A nanobody against a bacterial YceI-like protein

We begin with a nanobody of 118 residues, modelled with all three of its CDR loops resting against the strands of its target, a bacterial lipid/polyisoprenoid-binding YceI-like domain-containing protein. Every structure and binding effect here is a prediction, and experiments might show otherwise.

The target sequence: MKKISLVIMLLLFTYAFAKPAPKMGCILAQQGKVIVNWTVYGEEKLGQEGKSSKVEFIPIQKEGTNFHQILVGSSIKADFQGKPLLAKFLHIQSKKRIARGPRHGIIIFNMTLNAVSNDVPMVYFYEKGKMRMKGHINLKDFKLSDKDSYTELSFGLDIHSIVCAVK

The starting nanobody: QVQLQESGGGLVQAGGSLRLSCAASGYPLILYDMGWYRQAPGKEREFVAAIKTGGFTNYADSVKGRFTISRDNAKNTVYLQMNSLKPEDTAVYYCAAEALFEDGKIYWGQGTQVTVSS

Predicted structure:
């Protein structure tokens, strides 16, 4: 009797310390690997591709009820051809929803590369917990080239539900 | 999936102008890099012009200075303004949408005929 009651108390105690379910909807968090890729154009070496070897996502708010709450104040640190890249979230410039489906729009980042900062619009697509973004920079604007050197940047983040209301 | 419908083709005299339209439905244009291709009888489909969602444009050498690609995201439409038309421009013109988020998948319209007479 005492040992069975203690085991029940321990199970209830650990359950009581579990994160409580929200009253409505779901709580989201960024989880897993953050991906930063690029493709460089505008020179004879068109289509030079790369992936950052080390990427950090740095949120202010680790949890939220929508992906915007997780992105507000956040940064992505990565490398671009051995140089630090810092992408600070500024705001969502536009957001829309394909009927009952994926969300999409434009996010503005302040990007610092080669100690130069520029605001860069990135198209985003959010579906089934996957946030994907693509934008374009000119390496000339970051003093990494004397000529126009078009580069596509891609970000991938998983922002998934971690707990949902019981229906 | 995005669906594309071209319009504005027709018969025109050499030296004339036409404006092609490509109306997209189902998905907004900001999710795609857009382009125009053409195919003359007995020839392979060839690139004409492209406009990336960020606004960069690219043209085939044969049309540079004569053709202008543009996009109107509010109308979900891409345009090809074709000036100084030549008989060599006679072809079926296809609108193409390259998906940013579907591993480069390309969606095609059904095409619109452009005929340039001497």
């Amino acid at each position: 009797m005492k040992k069975i009651s203690l085991v029940i108390m321990l199970l209830l105690f650990t359950y009581a310390f579990a994160k409580p379910a929200p009253k409505m909807g779901c709580i989201l968090a960024q989880q897993g690997k953050v991906i930063v890729n690029w493709t460089v154009y505008g020179e004879e070496k068109l289509g030079q591709e790369g992936k950052s070897s080390k990427v950090e996502f740095i949120p202010i708010q680790k949890e939220g009820t929508n992906f915007h709450q997780i992105l507000v104040g956040s940064s992505i640190k990565a490398d671009f051809q051995g140089k630090p890249l810092l992408a600070k979230f500024l705001h969502i410039q536009s957001k829309k929803r394909i009927a009952r489906g994926p969300r999409h729009g434009i996010i503005i980042f302040n990007m610092t590369l080669n100690a130069v900062s520029n605001d860069v619009p990135m198209v985003y697509f959010y579906e089934k917990g996957k946030m994907r973004m693509k934008g374009h920079i000119n390496l000339k604007d970051f003093k990494l080239s004397d000529k126009d050197s078009y580069t596509e940047l891609s970000f991938g983040l998983d922002i998934h539900s971690i707990v949902c209301a019981v229906k | 999936q995005v669906q594309l419908q071209e319009s504005g083709g027709g018969l025109v005299q050499a030296g004339g102008s036409l404006r092609l339209s490509c109306a997209a439905s189902g998905y907004p244009l900001i999710l795609y890099d857009m382009g125009w291709y053409r195919q003359a009888p007995g020839k392979e489909r060839e690139f004409v012009a492209a406009i990336k969602t960020g606004g960069f444009t690219n043209y085939a050498d044969s049309v540079k200075g004569r053709f202008t690609i543009s996009r109107d995201n509010a109308k979900n439409t891409v345009y090809l303004q074709m000036n100084s038309l030549k008989p060599e421009d006679t072809a079926v013109y296809y609108c193409a949408a390259e998906a940013l988020f579907e591993d480069g998948k390309i969606y095609w319209g059904q095409g619109t005929q452009v005929t340039v007479s001497s």

Residues are numbered sequentially along each chain, without an antibody numbering scheme. In CDR1, the binder's Y27, P28, I30 and L31 cover a patch formed by target I98, H104, G105 and F125, while binder D33 sits near another negative charge, target E152. In CDR2, T53 touches target V123 and F56 leans on target Y150. In CDR3, L100 and F101 lie across target V123 to F125 and R132 to K134.

Each variant is compared with its parent, the best design so far. We start in CDR1, with I30→H. For this binder, the mutation is predicted to hinder binding severely. Isoleucine rests on target H104 and G105, whereas with histidine the nanobody cannot be placed reliably. A polar ring may be a poor substitute for a branched hydrocarbon here. We keep isoleucine.

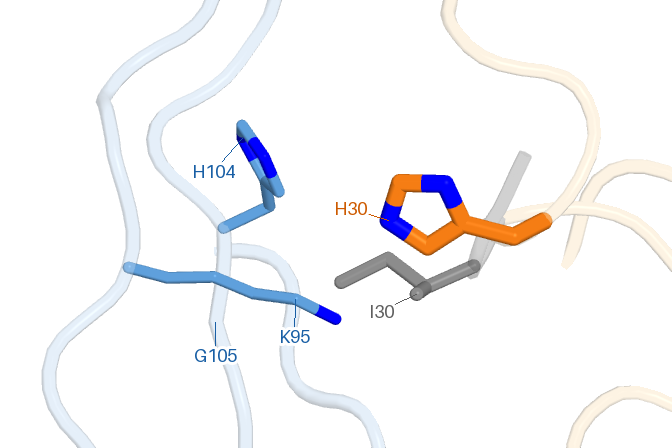
I30→H near target K95, H104 and G105, with the old side chain in gray, the new in orange and target residues in blue. Here and below, any dashes link polar atoms that lie close in one sampled model; the description keeps to bonds found in a majority of the models.

Next come I30→L and, in CDR2, F56→R. Our calculations indicate that the pair strongly disfavors complex formation. In the parent, I30 meets target H104 and G105, and F56 meets target Y150. The variant has no dependable bound arrangement, so we cannot follow those contacts or divide the blame. Neither mutation is kept.

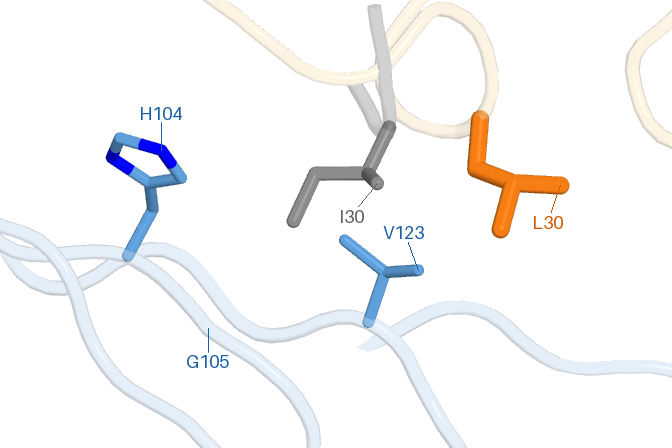
I30→L beside target H104, G105 and V123.

With G54→L, in CDR2, predicted engagement with the target intensifies. Glycine has no lasting contact, while leucine reaches target P121 and V123, plausibly burying more nonpolar surface. Binder I30 also moves from target H104 and G105 to I106. This variant becomes the parent.

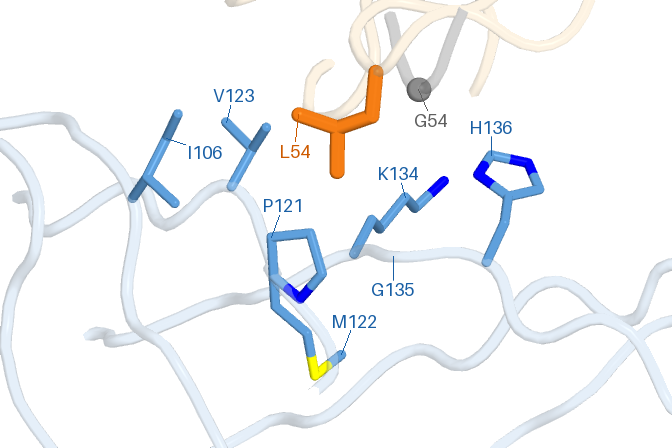
G54→L among target residues including P121, V123 and H136.

Now to CDR3, where L100→W is predicted to help binding. Leucine touches target V123 and makes a backbone hydrogen bond to K134. Tryptophan gives up that bond but spreads over target V123, Y124, F125, R132, M133 and K134, suggesting that a broad, flat ring suits these strands. Binder D33 gains a salt bridge to target K134, and binder K52 settles against target Y150 and E152. Meanwhile, binder L54 leaves target P121, and binder F101 leaves target V123 and Y124. We carry the tryptophan forward.

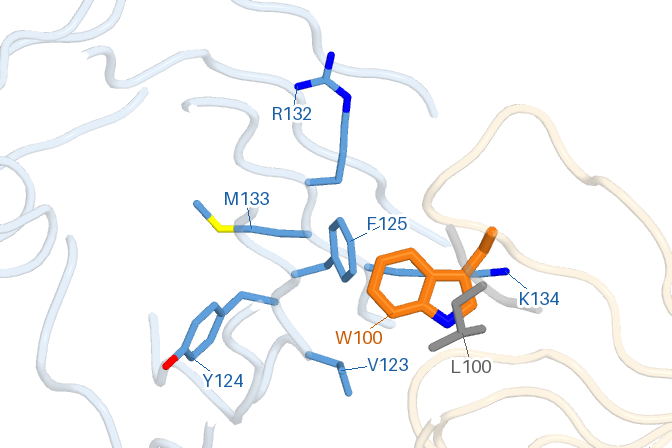
L100→W with target V123 to F125 and R132 to K134.

Back in CDR2, we take L54→G together with F56→W. The calculations indicate that this favors complex formation. Leucine's contacts with target V123, G135 and H136 give way to a backbone hydrogen bond from glycine to target Y150. W56 lies against target Y41 and Y150, as the phenylalanine does, but offers a larger ring. Elsewhere, binder Y27 gains target F125, binder T53 loses target V123, and binder W100 loses target Y124 and F125. The benefit could come from the hydrogen bond, the ring or both. Both mutations enter the parent.

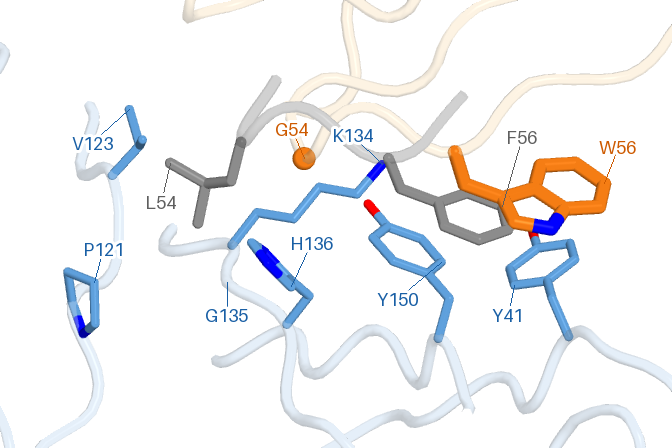
F56→W and L54→G, with target residues including Y41, V123, H136 and Y150.

With D33→T, in CDR1, modelled engagement fades sharply. Although the aspartate lies near target E152, it also forms a salt bridge with target K134. Neutral threonine cannot replace that bridge, and no convincing complex emerges. The attraction may matter more than the repulsion, and D33 stays.

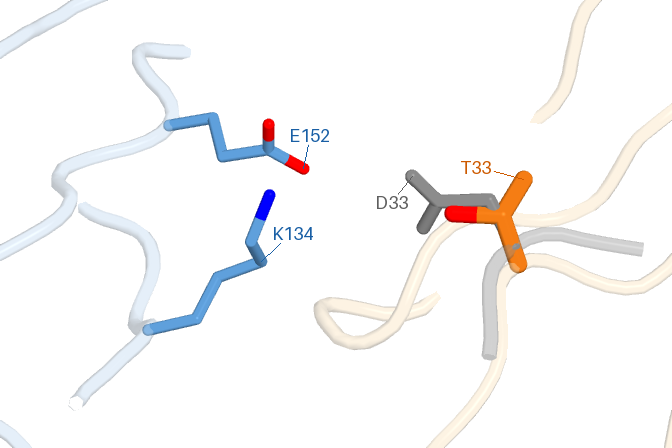
D33→T beside target K134 and E152.

What about the reversal W100→L? For this binder, it is expected to hinder binding greatly. Leucine keeps target V123 and K134 and recovers its backbone hydrogen bond, but lets go of R132 and M133. The nanobody shifts, and although binder F101 regains target V123 and Y124, binder D33 loses its salt bridge. The large ring seems to help seat the other loops, and we retain it.

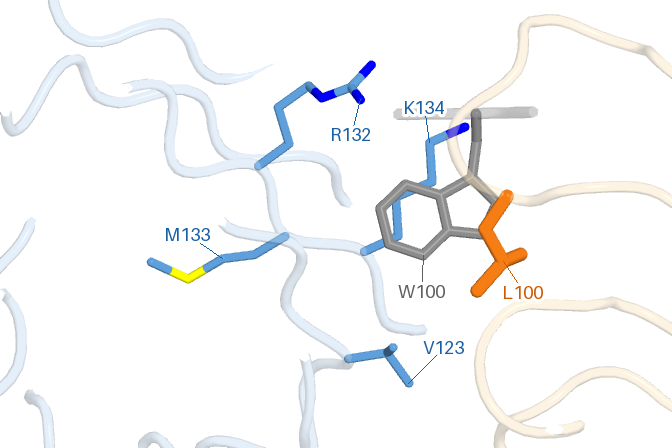
W100→L against target V123, R132, M133 and K134.

At the same position, our calculations find W100→F roughly neutral toward complex formation. Phenylalanine covers tryptophan's partners and adds target Y124 and F125, while binder F101 picks up target R132. Taken with the leucine results, this suggests that an aromatic face is what counts. The parent keeps W100.

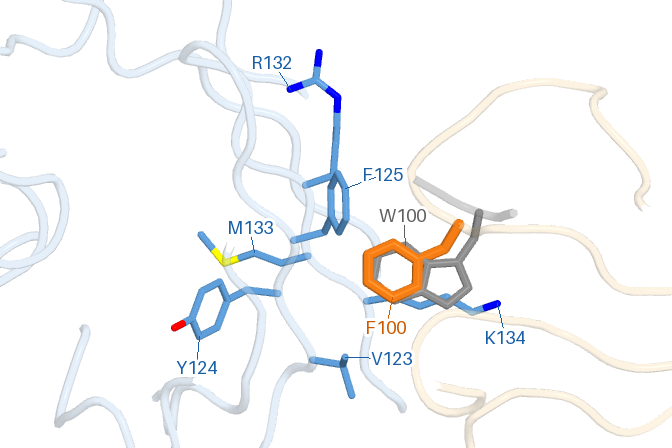
W100→F alongside target V123 to F125 and R132 to K134.

The G55→D variant's predicted engagement falls steeply. This CDR2 glycine only grazes target Y150, and aspartate finds no stable partner. The backbone hydrogen bond to target Y150 passes from binder G54 to T53, and binder N58 meets target K45. Perhaps the loop needs a backbone shape that glycine adopts more easily. Glycine stays.

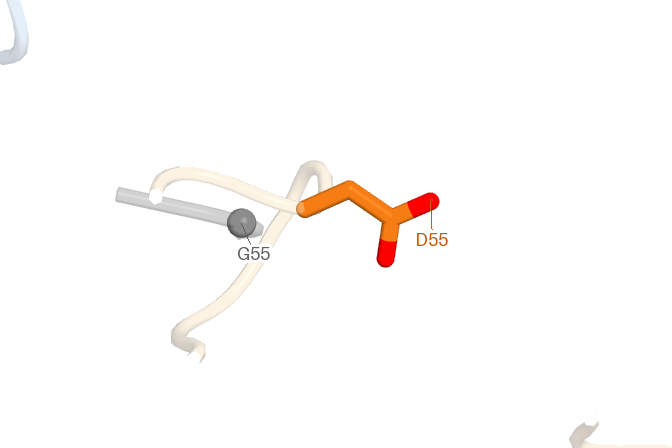
G55→D, with no target residue near enough to be drawn.

Staying in CDR2, we combine K52→Q and G54→I. For this binder, the pair is predicted to be a major hindrance. In the parent, K52 lies along target Y41 and Y150 and pairs with E152, despite the nearby positive charge of K134. Binder G54 supplies the hydrogen bond to target Y150. The variant's placement is too uncertain to read. Lost charge pairing or crowding could be responsible, and neither mutation goes forward.

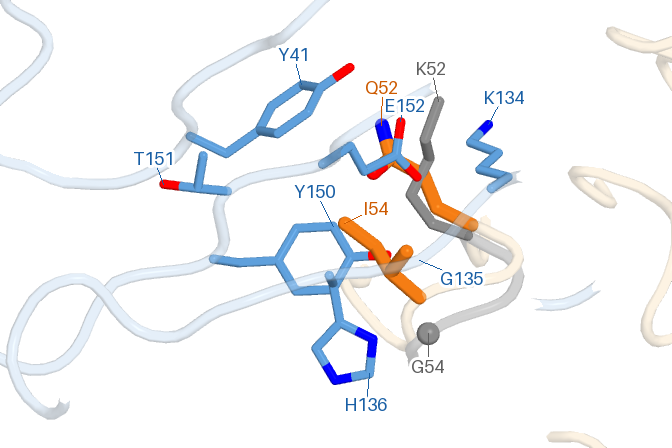
K52→Q and G54→I laid onto the parent's pose, near target Y41, K134, Y150 and E152.

In CDR1, we pair P28→Y with D33→G. The calculations indicate that complex formation is heavily disfavored. The parent's proline sits on target I98 and H104, and its aspartate pairs with target K134, but the variant finds no clear seat. That fits a role for the salt bridge, though the two effects are entangled. The parent stands.

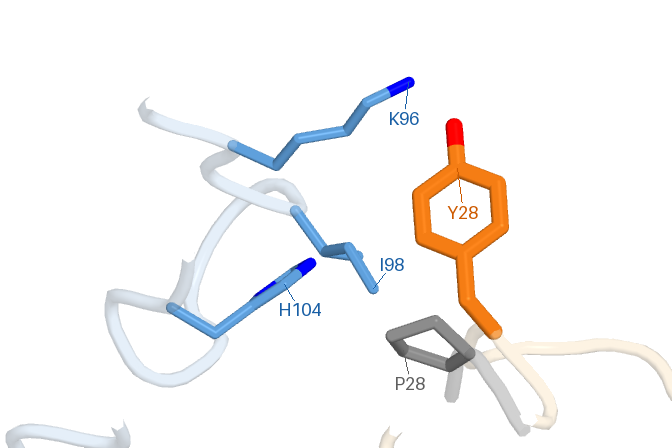
P28→Y near target K96, I98 and H104.

With G26→Y in CDR1 and F101→I in CDR3, engagement is expected to weaken greatly. Glycine only brushes target I98, and tyrosine merely skims target I98, R100 and G101. Isoleucine retains phenylalanine's contact with target F125. Binder Y27 moves from target F125 to P102, and binder L31 loses target H104. Either a disturbed CDR1 or the missing CDR3 ring might explain the result. We keep neither mutation.

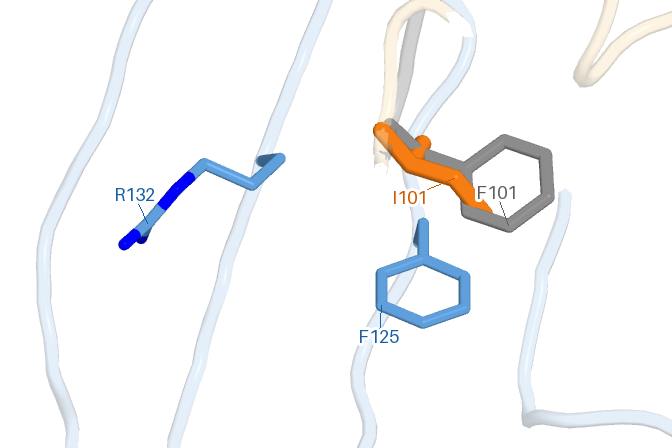
F101→I beside target F125 and R132.

Now consider P28→Y alone, which is predicted to hinder binding badly, even with D33 present. Tyrosine touches target I98 and H104 just as proline does, while binder Y27 again trades target F125 for P102. These contacts hardly explain so large a drop, but proline's rigidity may help shape the loop. Proline stays.

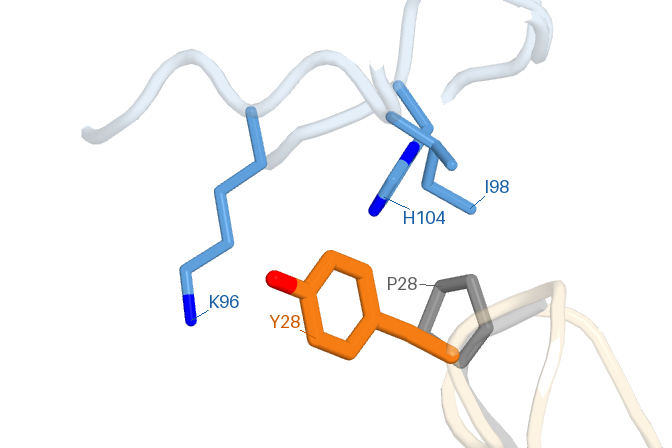
P28→Y as a single mutation, with target K96, I98 and H104.

Our calculations indicate that W56→K, in CDR2, strongly disfavors the complex. Lysine holds on to target Y41 but loses Y150. Binder K52 also loses target Y150, along with its salt bridge to E152. An aromatic ring at 56 probably supports this whole cluster better than a flexible, charged chain can. We keep tryptophan.

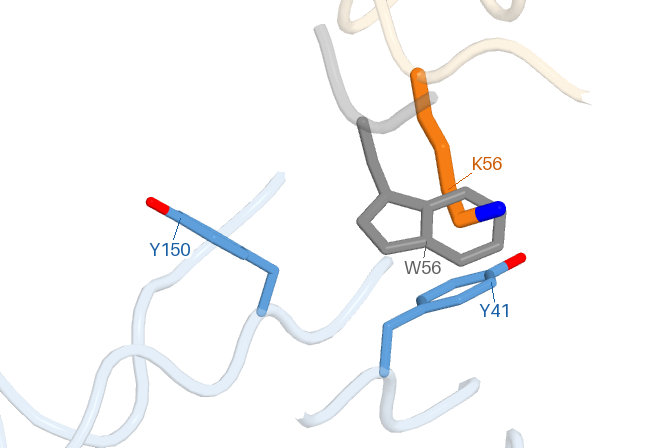
W56→K next to target Y41 and Y150.

With Y27→K, in CDR1, predicted engagement fades. Both side chains touch target I98 and F125, so the partners alone give no explanation. Presumably a ring suits these nonpolar neighbors better than a charged chain does. Tyrosine stays.

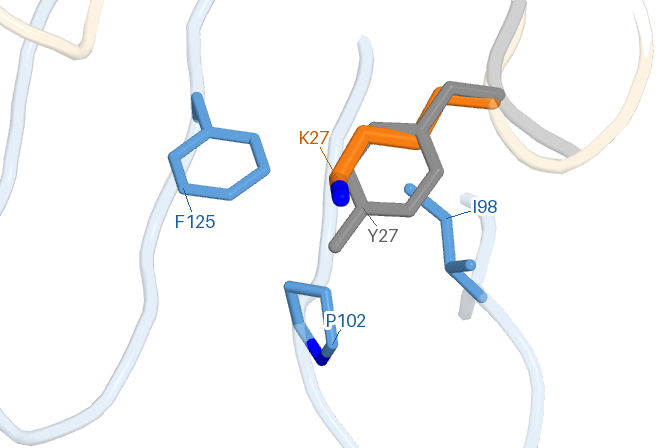
Y27→K with target I98, P102 and F125.

The best design overall therefore carries F56→W and L100→W, with position 54 back at its original glycine. It is predicted to bind far better than the starting nanobody, and its interface is modelled with confidence.

Its sequence: QVQLQESGGGLVQAGGSLRLSCAASGYPLILYDMGWYRQAPGKEREFVAAIKTGGWTNYADSVKGRFTISRDNAKNTVYLQMNSLKPEDTAVYYCAAEAWFEDGKIYWGQGTQVTVSS

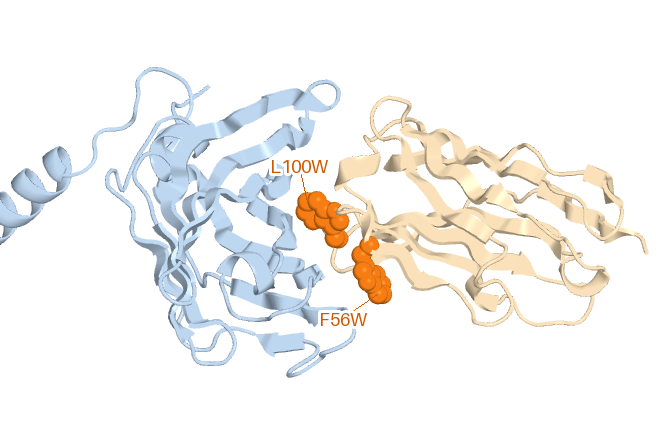
The whole final complex, with the target in pale blue, the binder in pale orange and the side chains from F56→W and L100→W as orange spheres.

So what does this target want from a binder? The predictions favor aromatic side chains at two sites: tryptophan or phenylalanine at binder position 100, over target V123 and R132 to K134, and tryptophan at 56, against target Y41 and Y150. They favor complementary charges, with binder D33 facing target K134 and binder K52 facing target E152, although K52 is never changed alone. Around target I98, H104, V123 and F125, they favor keeping the binder's aromatic Y27, rigid P28 and nonpolar I30, with L31 and F101 completing that surface.

In CDR2, they favor glycine at 55. Position 54 is less settled, since leucine helps in the starting design, while glycine accompanies W56 in the best one. They argue against lysine in place of the rings at 27 and 56, leucine at 100, and removing the charge at 33 simply because a like charge lies nearby.